# Side-chain replacements in a nanobody against a DUF6915 protein

The target is a DUF6915 domain-containing protein from Solidesulfovibrio: MASFEQHCQETQNILGKRYEAVHKWLDEFFLVPPYGTRHRRLRHHEAGIREVERLFGLEAAKAARIHILMDLRMEGWRDGDPFPCDEAHFVDLGLW

The starting binder is a 126-residue nanobody: QVQLVESGGGSVQAGGSLRLSCAASGNTSEIDMMGWFRQAPGKEREGVAALFPADGFTYYADSVKGRFTVSLDNAKNTVYLQMNSLKPEDTALYYCAADLEGGRGRRGGGLGFDYWGQGTQVTVSA

Here is the predicted structure of the unmutated complex.
Amino acid sequence: MASFEQHCQETQNILGKRYEAVHKWLDEFFLVPPYGTRHRRLRHHEAGIREVERLFGLEAAKAARIHILMDLRMEGWRDGDPFPCDEAHFVDLGLW
Amino acid sequence: QVQLVESGGGSVQAGGSLRLSCAASGNTSEIDMMGWFRQAPGKEREGVAALFPADGFTYYADSVKGRFTVSLDNAKNTVYLQMNSLKPEDTALYYCAADLEGGRGRRGGGLGFDYWGQGTQVTVSA
């Protein structure tokens, strides 16, 4: 996974803002028991992006998608691979 | 291949300090995250701290924030965990772990890390 600063820098480059609150919300459960580094199944999916839109607005939802794609690509995800829809789908794809 | 060797564990009274070391060897240039984990008897292994070598960013579990500091010596490929103001609740077997970039099929053993050390015991007495 990418660090908080790496995510902020990427959304700064692409969208012109750091979106720190979005990145903190997406990674809120990192290292939190029982999840540890397996926290992404909780928020790193389409349902999580919709929640970011609800909480922070439409432009923030774009930052959330950028964040999740960066993490997926670092784990080997490529264009054409299925994007996770929700927590169950995330787990089913073996992305956890 | 990466090998991780922890050291620095021991016994200390509550309020004391210890410094753990994790020496990494092998193909260390591919490491994108290093972490410290701990497991107390009868409990699940939990994350303590993580460090990202590329930018030096760190994460801490809430239970250790302000007391523990993770750091990296790039020249020695060694990660440290400075543990201050130790409590009996910190008693556990402490593991170093490393995650390599770029491999879906390389995720071993859970918690998202590819390589693990054998652990070093920390015991904090009241």

Numbering is sequential along each chain, not by an antibody scheme. Initially, the binder's CDR1 and CDR2 loops meet target Met1 through Phe4 and Phe30, while CDR3 reaches target Thr37, Met74 through Trp77, and Asp81.

No measured affinities underlie these results; structures and outcomes alike are predictions. Each variant is made from, and compared with, the best design so far, called the template.

## CDR1 and CDR2 at the target's N-terminus

Met33Leu changes a CDR1 residue that packs against target Met1 and Phe30. With it applied, predicted binding is maintained, and the template stays. Leucine keeps both partners, apparently filling the same hydrophobic role. Binder Asp32 gains a hydrogen bond to the backbone of target Met1, and other contacts shift without net benefit.

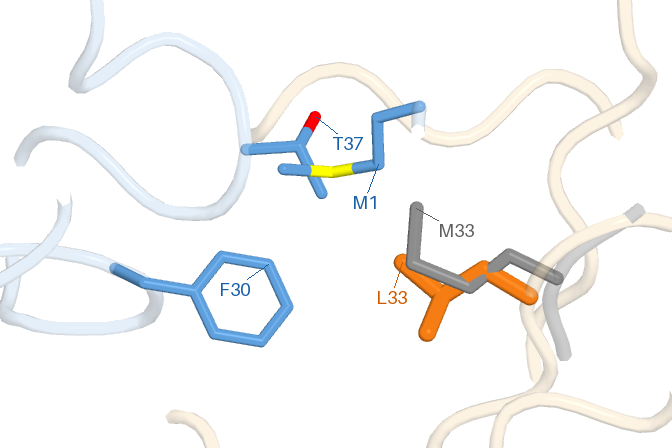
Met33Leu beside target Met1, Phe30 and Thr37, with the old side chain gray, the new one orange and the target's residues blue. In every panel, a dashed line is a polar contact in that particular model; the text counts only contacts that most of the models share.

Ala50Leu + Tyr59Gln alters two CDR2 residues resting on target Phe30; the tyrosine also hydrogen-bonds to the backbone of target Phe4. Predicted binding gets worse, and the pair is dropped. No reliable pose emerges, so crowding by leucine and loss of the aromatic ring are only possible explanations.

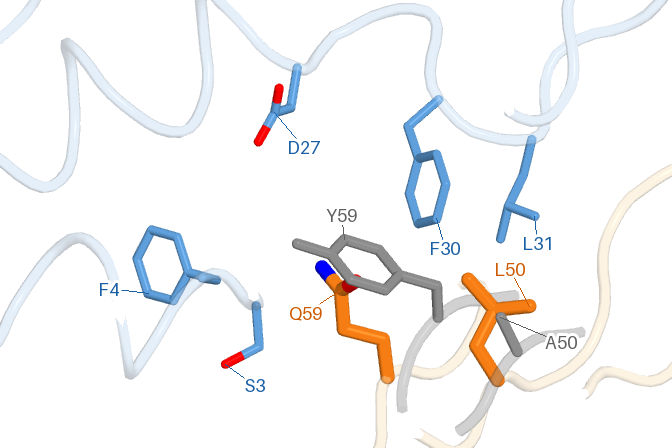
Ala50Leu + Tyr59Gln near target Phe4, Phe30 and Leu31.

In Asp32Asn + Phe57Tyr, the original aspartate grazes target Met1 and Met74, and the phenylalanine lies against target Ser3 and Phe4. This variant is predicted to bind better and becomes the template. Asn32 hydrogen-bonds to the Met1 backbone, while Tyr57 extends its packing to target Glu5. A ring with a polar tip may suit that partly polar surface, but neither replacement is tested alone.

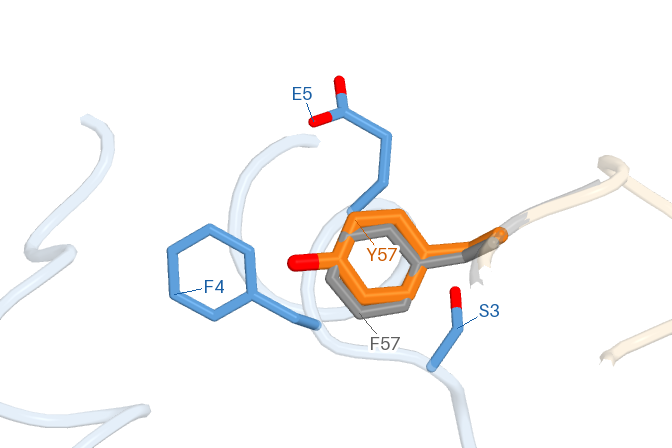
Phe57Tyr beside target Ser3, Phe4 and Glu5.

Tyr57Arg + Gly109Phe replaces that tyrosine, along with a CDR3 glycine in slight contact with target Arg38. The result is a large predicted affinity loss, and neither is kept. The complex cannot be placed with confidence. Arginine might complement target Glu5 but lacks tyrosine's ring, and phenylalanine might obstruct the loop; either could be responsible.

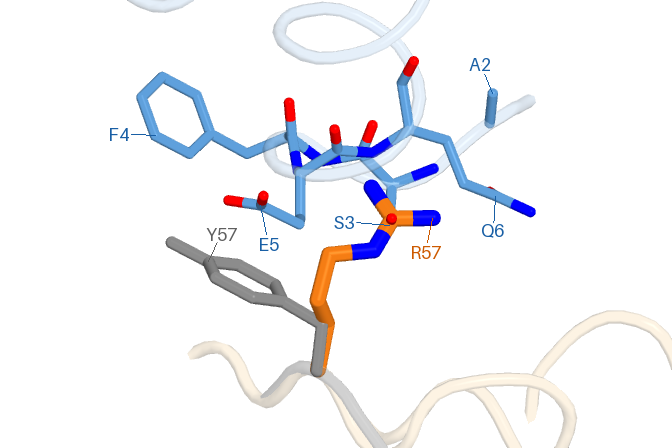
Tyr57Arg near target Ser3, Phe4 and Glu5, with the variant laid onto the earlier design's pose.

Phe52Tyr adds a hydroxyl to a ring that covers target Met1, Ala2 and Ser3. Modelled binding is reduced, so phenylalanine remains. Tyr52 reaches only Ala2 and Ser3. Binder Met33 also loses Met1, and binder Tyr59 loses its bond to target Phe4, suggesting a close fit that even a hydroxyl disturbs.

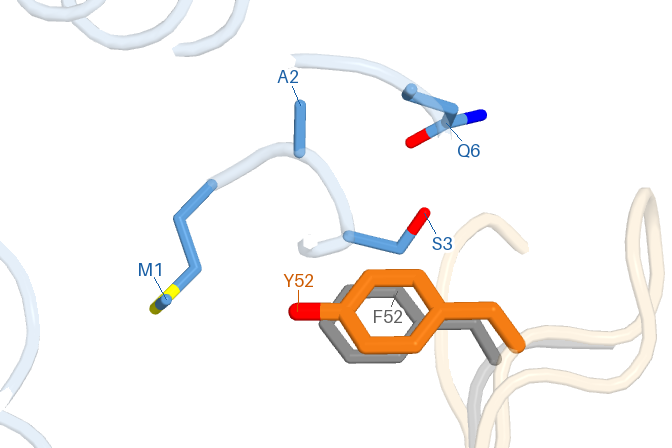
Phe52Tyr beside target Met1, Ala2, Ser3 and Gln6.

## CDR3 and the neighboring CDR2 contacts

Gly109Arg puts a long, charged side chain on the glycine that skims target Arg38. Predicted binding stays where it was, as does the template. Arginine only brushes target Gly94 and Trp96, so it seems to be accommodated without finding a useful partner.

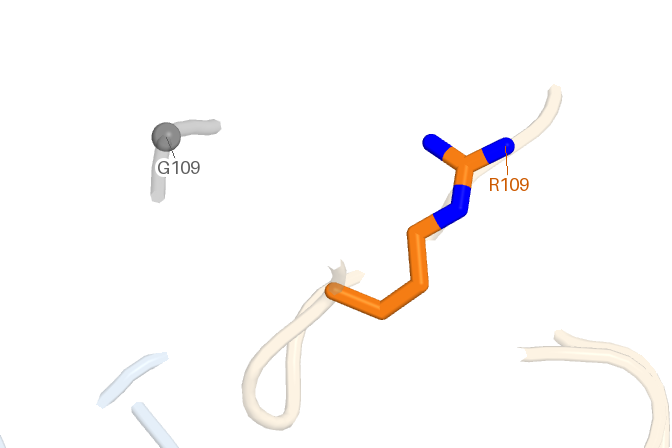
Gly109Arg, with the old binder laid onto the new pose and no target residue close enough to be drawn.

Tyr59Ile + Arg107Tyr changes the tyrosine bridging target Phe4 and Phe30, and an arginine lying loosely by target Arg38, Leu93 and Gly94. The variant is predicted to bind worse and is set aside. Ile59 packs against target Phe30 and Leu31, Tyr107 meets Gly94, and binder Arg106 gains a salt bridge to target Asp81. Isoleucine cannot hydrogen-bond to Phe4, a plausible cost, although position 107 may also contribute.

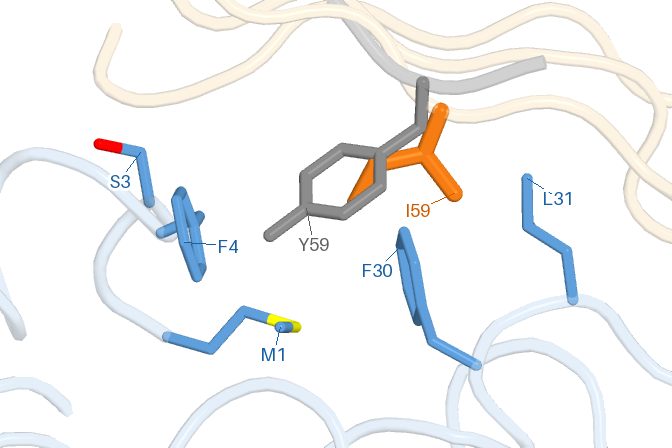
Tyr59Ile near target Phe4, Phe30 and Leu31.

Gly102Glu replaces a residue whose backbone hydrogen-bonds to that of target Met74. Predicted affinity is at parity, and glycine is retained. Glutamate makes no persistent target contact, which suggests that this bond is dispensable.

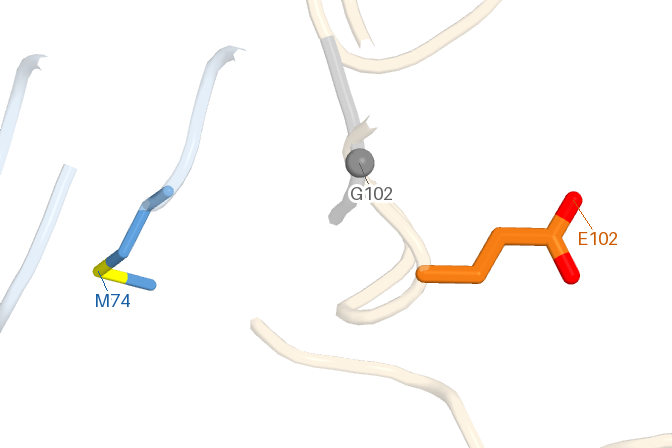
Gly102Glu near target Met74.

Gly110Pro acts on a CDR3 residue with no lasting target contact. With proline in place, computed binding is enhanced, and this variant becomes the template. Proline makes no steady contact either, but binder Leu111 now packs against target Tyr35, and the backbone of binder Gly108 hydrogen-bonds to target Arg38. Framework Gly47 also forms a backbone bond with target Leu31. Proline restricts backbone rotation and may hold this glycine-rich loop in a shape that fits.

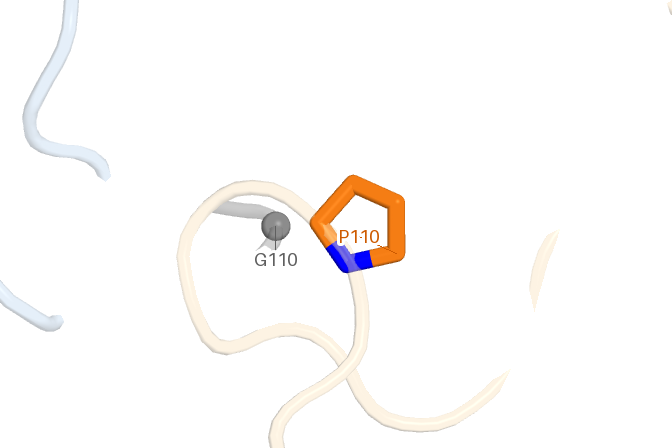
Gly110Pro, with no target residue close enough to be drawn.

Gly102Trp returns to the glycine bonded to target Met74. Here predicted binding gets worse, and the replacement is discarded. Tryptophan packs against Met74 in place of the backbone bond, while binder Phe113 loses contact with target Phe30. Since glutamate gives up the same bond at no evident cost, the bulky ring displacing the loop is a likelier cause.

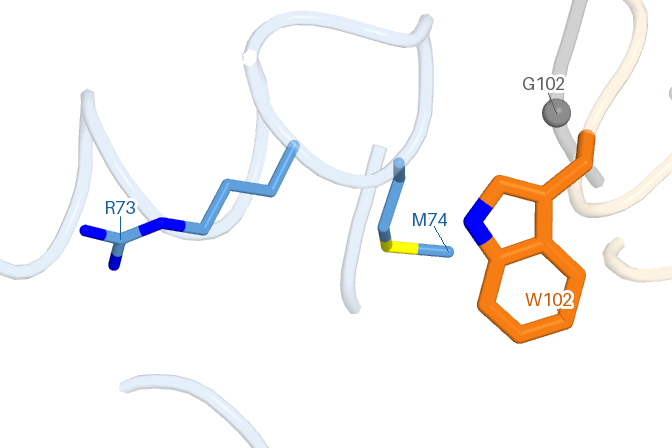
Gly102Trp beside target Arg73 and Met74.

Phe52Leu removes the CDR2 ring covering target Met1 through Ser3. This variant is expected to bind far worse and is not adopted. It yields no dependable pose. Together with the tyrosine result, this suggests that the site needs phenylalanine's size and flat shape, beyond hydrophobicity alone.

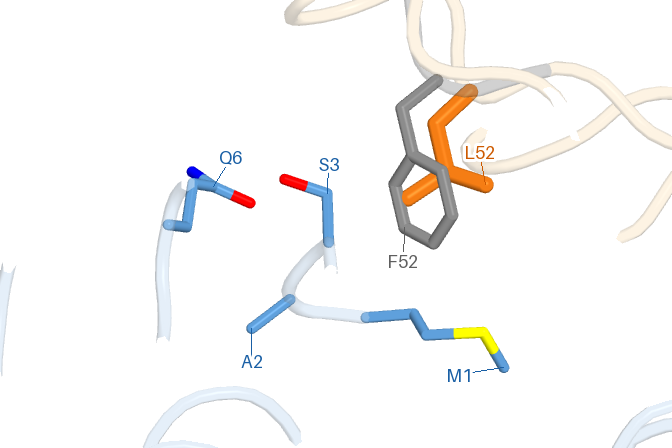
Phe52Leu near target Met1, Ala2, Ser3 and Gln6.

Glu101Trp enlarges a side chain resting against target Met74. The prediction is roughly equal affinity, leaving the template unchanged. Tryptophan meets the same methionine and no new partner, so neither charge nor ring appears decisive.

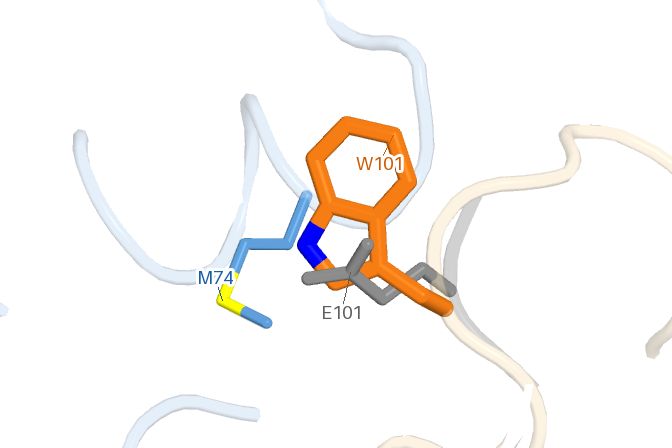
Glu101Trp beside target Met74.

Glu101Pro + Arg106Lys changes that same glutamate and an arginine with no stable target contact. Modelled binding is enhanced, and both are carried forward. Pro101 lies only lightly against target Met74 and Glu75, and Lys106 has no steady partner, so the contacts do not explain the gain. Loop stiffening is possible, but the two effects cannot be separated.

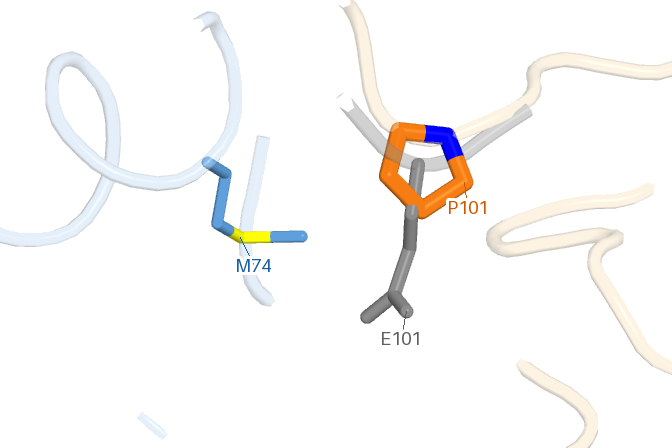
Glu101Pro near target Met74.

## Around target Phe30 and the following loop

Met33Ile revisits the CDR1 residue against target Met1 and Phe30. Predicted binding gets better, making this variant the template. The partners are unchanged and offer no explanation. Isoleucine branches next to the backbone and may fit more firmly than methionine or leucine, though leucine was assessed in an earlier template.

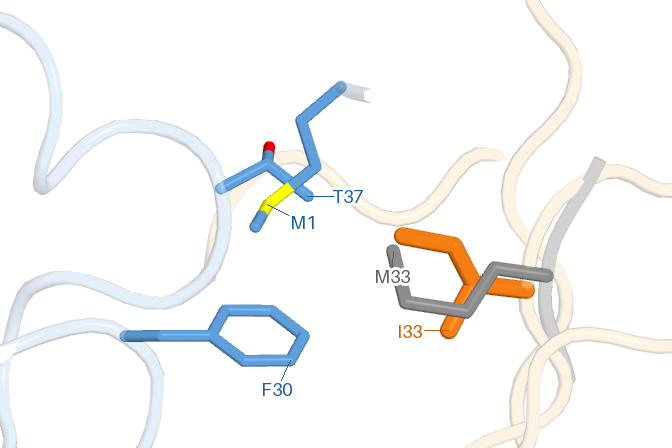
Met33Ile beside target Met1, Phe30 and Thr37.

Tyr59Leu + Leu111Lys replaces the tyrosine on target Phe4 and Phe30, and a leucine that packs against target Pro34 and Tyr35 and shares a backbone hydrogen bond with Thr37. The variant is predicted to bind far worse, and the template stands. Leu59 contacts Phe30 and target Leu31 without the Phe4 bond, while Lys111 shifts to target Trp96. Binder Ile33 loses Phe30, and binder Arg107 and Gly109 lose their backbone bonds to target Arg38. A charge at a hydrophobic contact may dislodge CDR3, though the missing tyrosine could matter as much.

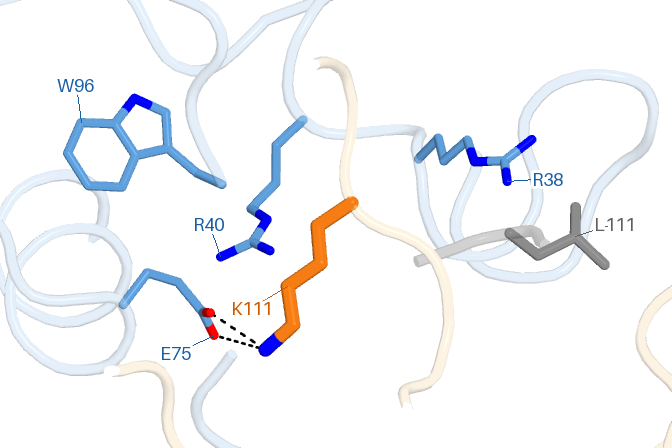
Leu111Lys near target Arg38, Arg40, Glu75 and Trp96, with the old binder laid onto the new pose.

Ala50Thr + Tyr57Ser changes the alanine against target Phe30 and the ring spanning target Ser3 through Glu5. The predicted affinity loss is large, and the pair is rejected. Thr50 meets target Leu31 instead, and Ser57 barely reaches Ser3 and Glu5. Binder Asp99 gains a salt bridge to target Arg38, but framework Glu46 and Gly47 lose target Pro33 and Leu31. Added bulk at 50, the missing ring at 57, or both may shift the binder's seating.

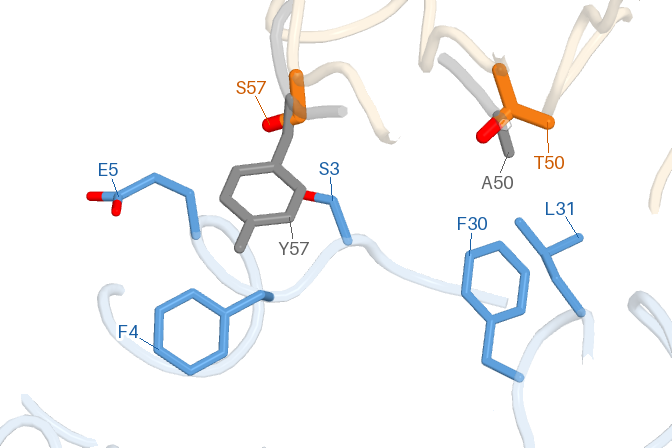
Ala50Thr + Tyr57Ser near target Ser3, Phe4, Glu5, Phe30 and Leu31.

## The complete interface

The best design carries Asp32Asn + Met33Ile + Phe57Tyr + Glu101Pro + Arg106Lys + Gly110Pro. It is predicted to bind far better than the starting nanobody, with a confidently modelled interface.

Its sequence is: QVQLVESGGGSVQAGGSLRLSCAASGNTSEINIMGWFRQAPGKEREGVAALFPADGYTYYADSVKGRFTVSLDNAKNTVYLQMNSLKPEDTALYYCAADLPGGRGKRGGPLGFDYWGQGTQVTVSA

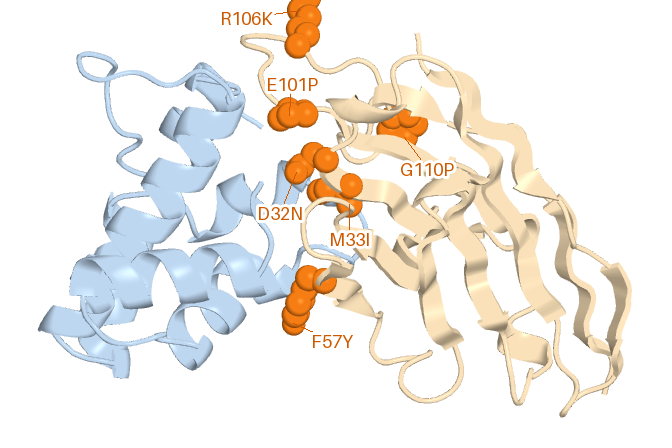
The final complex, with the target pale blue, the binder pale orange and side chains that differ from the start as orange spheres.

Along the target's N-terminus, the predictions favor phenylalanine at binder position 52 and tyrosine at 57, flanked by hydrogen bonds from binder Asn32 and Asp55. Around target Phe30, they favor isoleucine at 33, a small alanine at 50 and tyrosine at 59, whose hydroxyl can reach the backbone of target Phe4. The support for positions 32, 50, 57 and 59 comes from paired replacements and is less certain.

In CDR3, the models favor proline at 110 and, tentatively, proline at 101 with lysine at 106. Binder Leu111 and Phe113 supply hydrophobic packing, the loop's backbone bonds to target Thr37 and Arg38, and binder Arg104 pairs with target Asp81. The predictions argue against tyrosine or leucine at 52 and tryptophan at 102. More cautiously, they discourage enlarging Ala50, removing the rings at 57 or 59, and placing a charge at 111.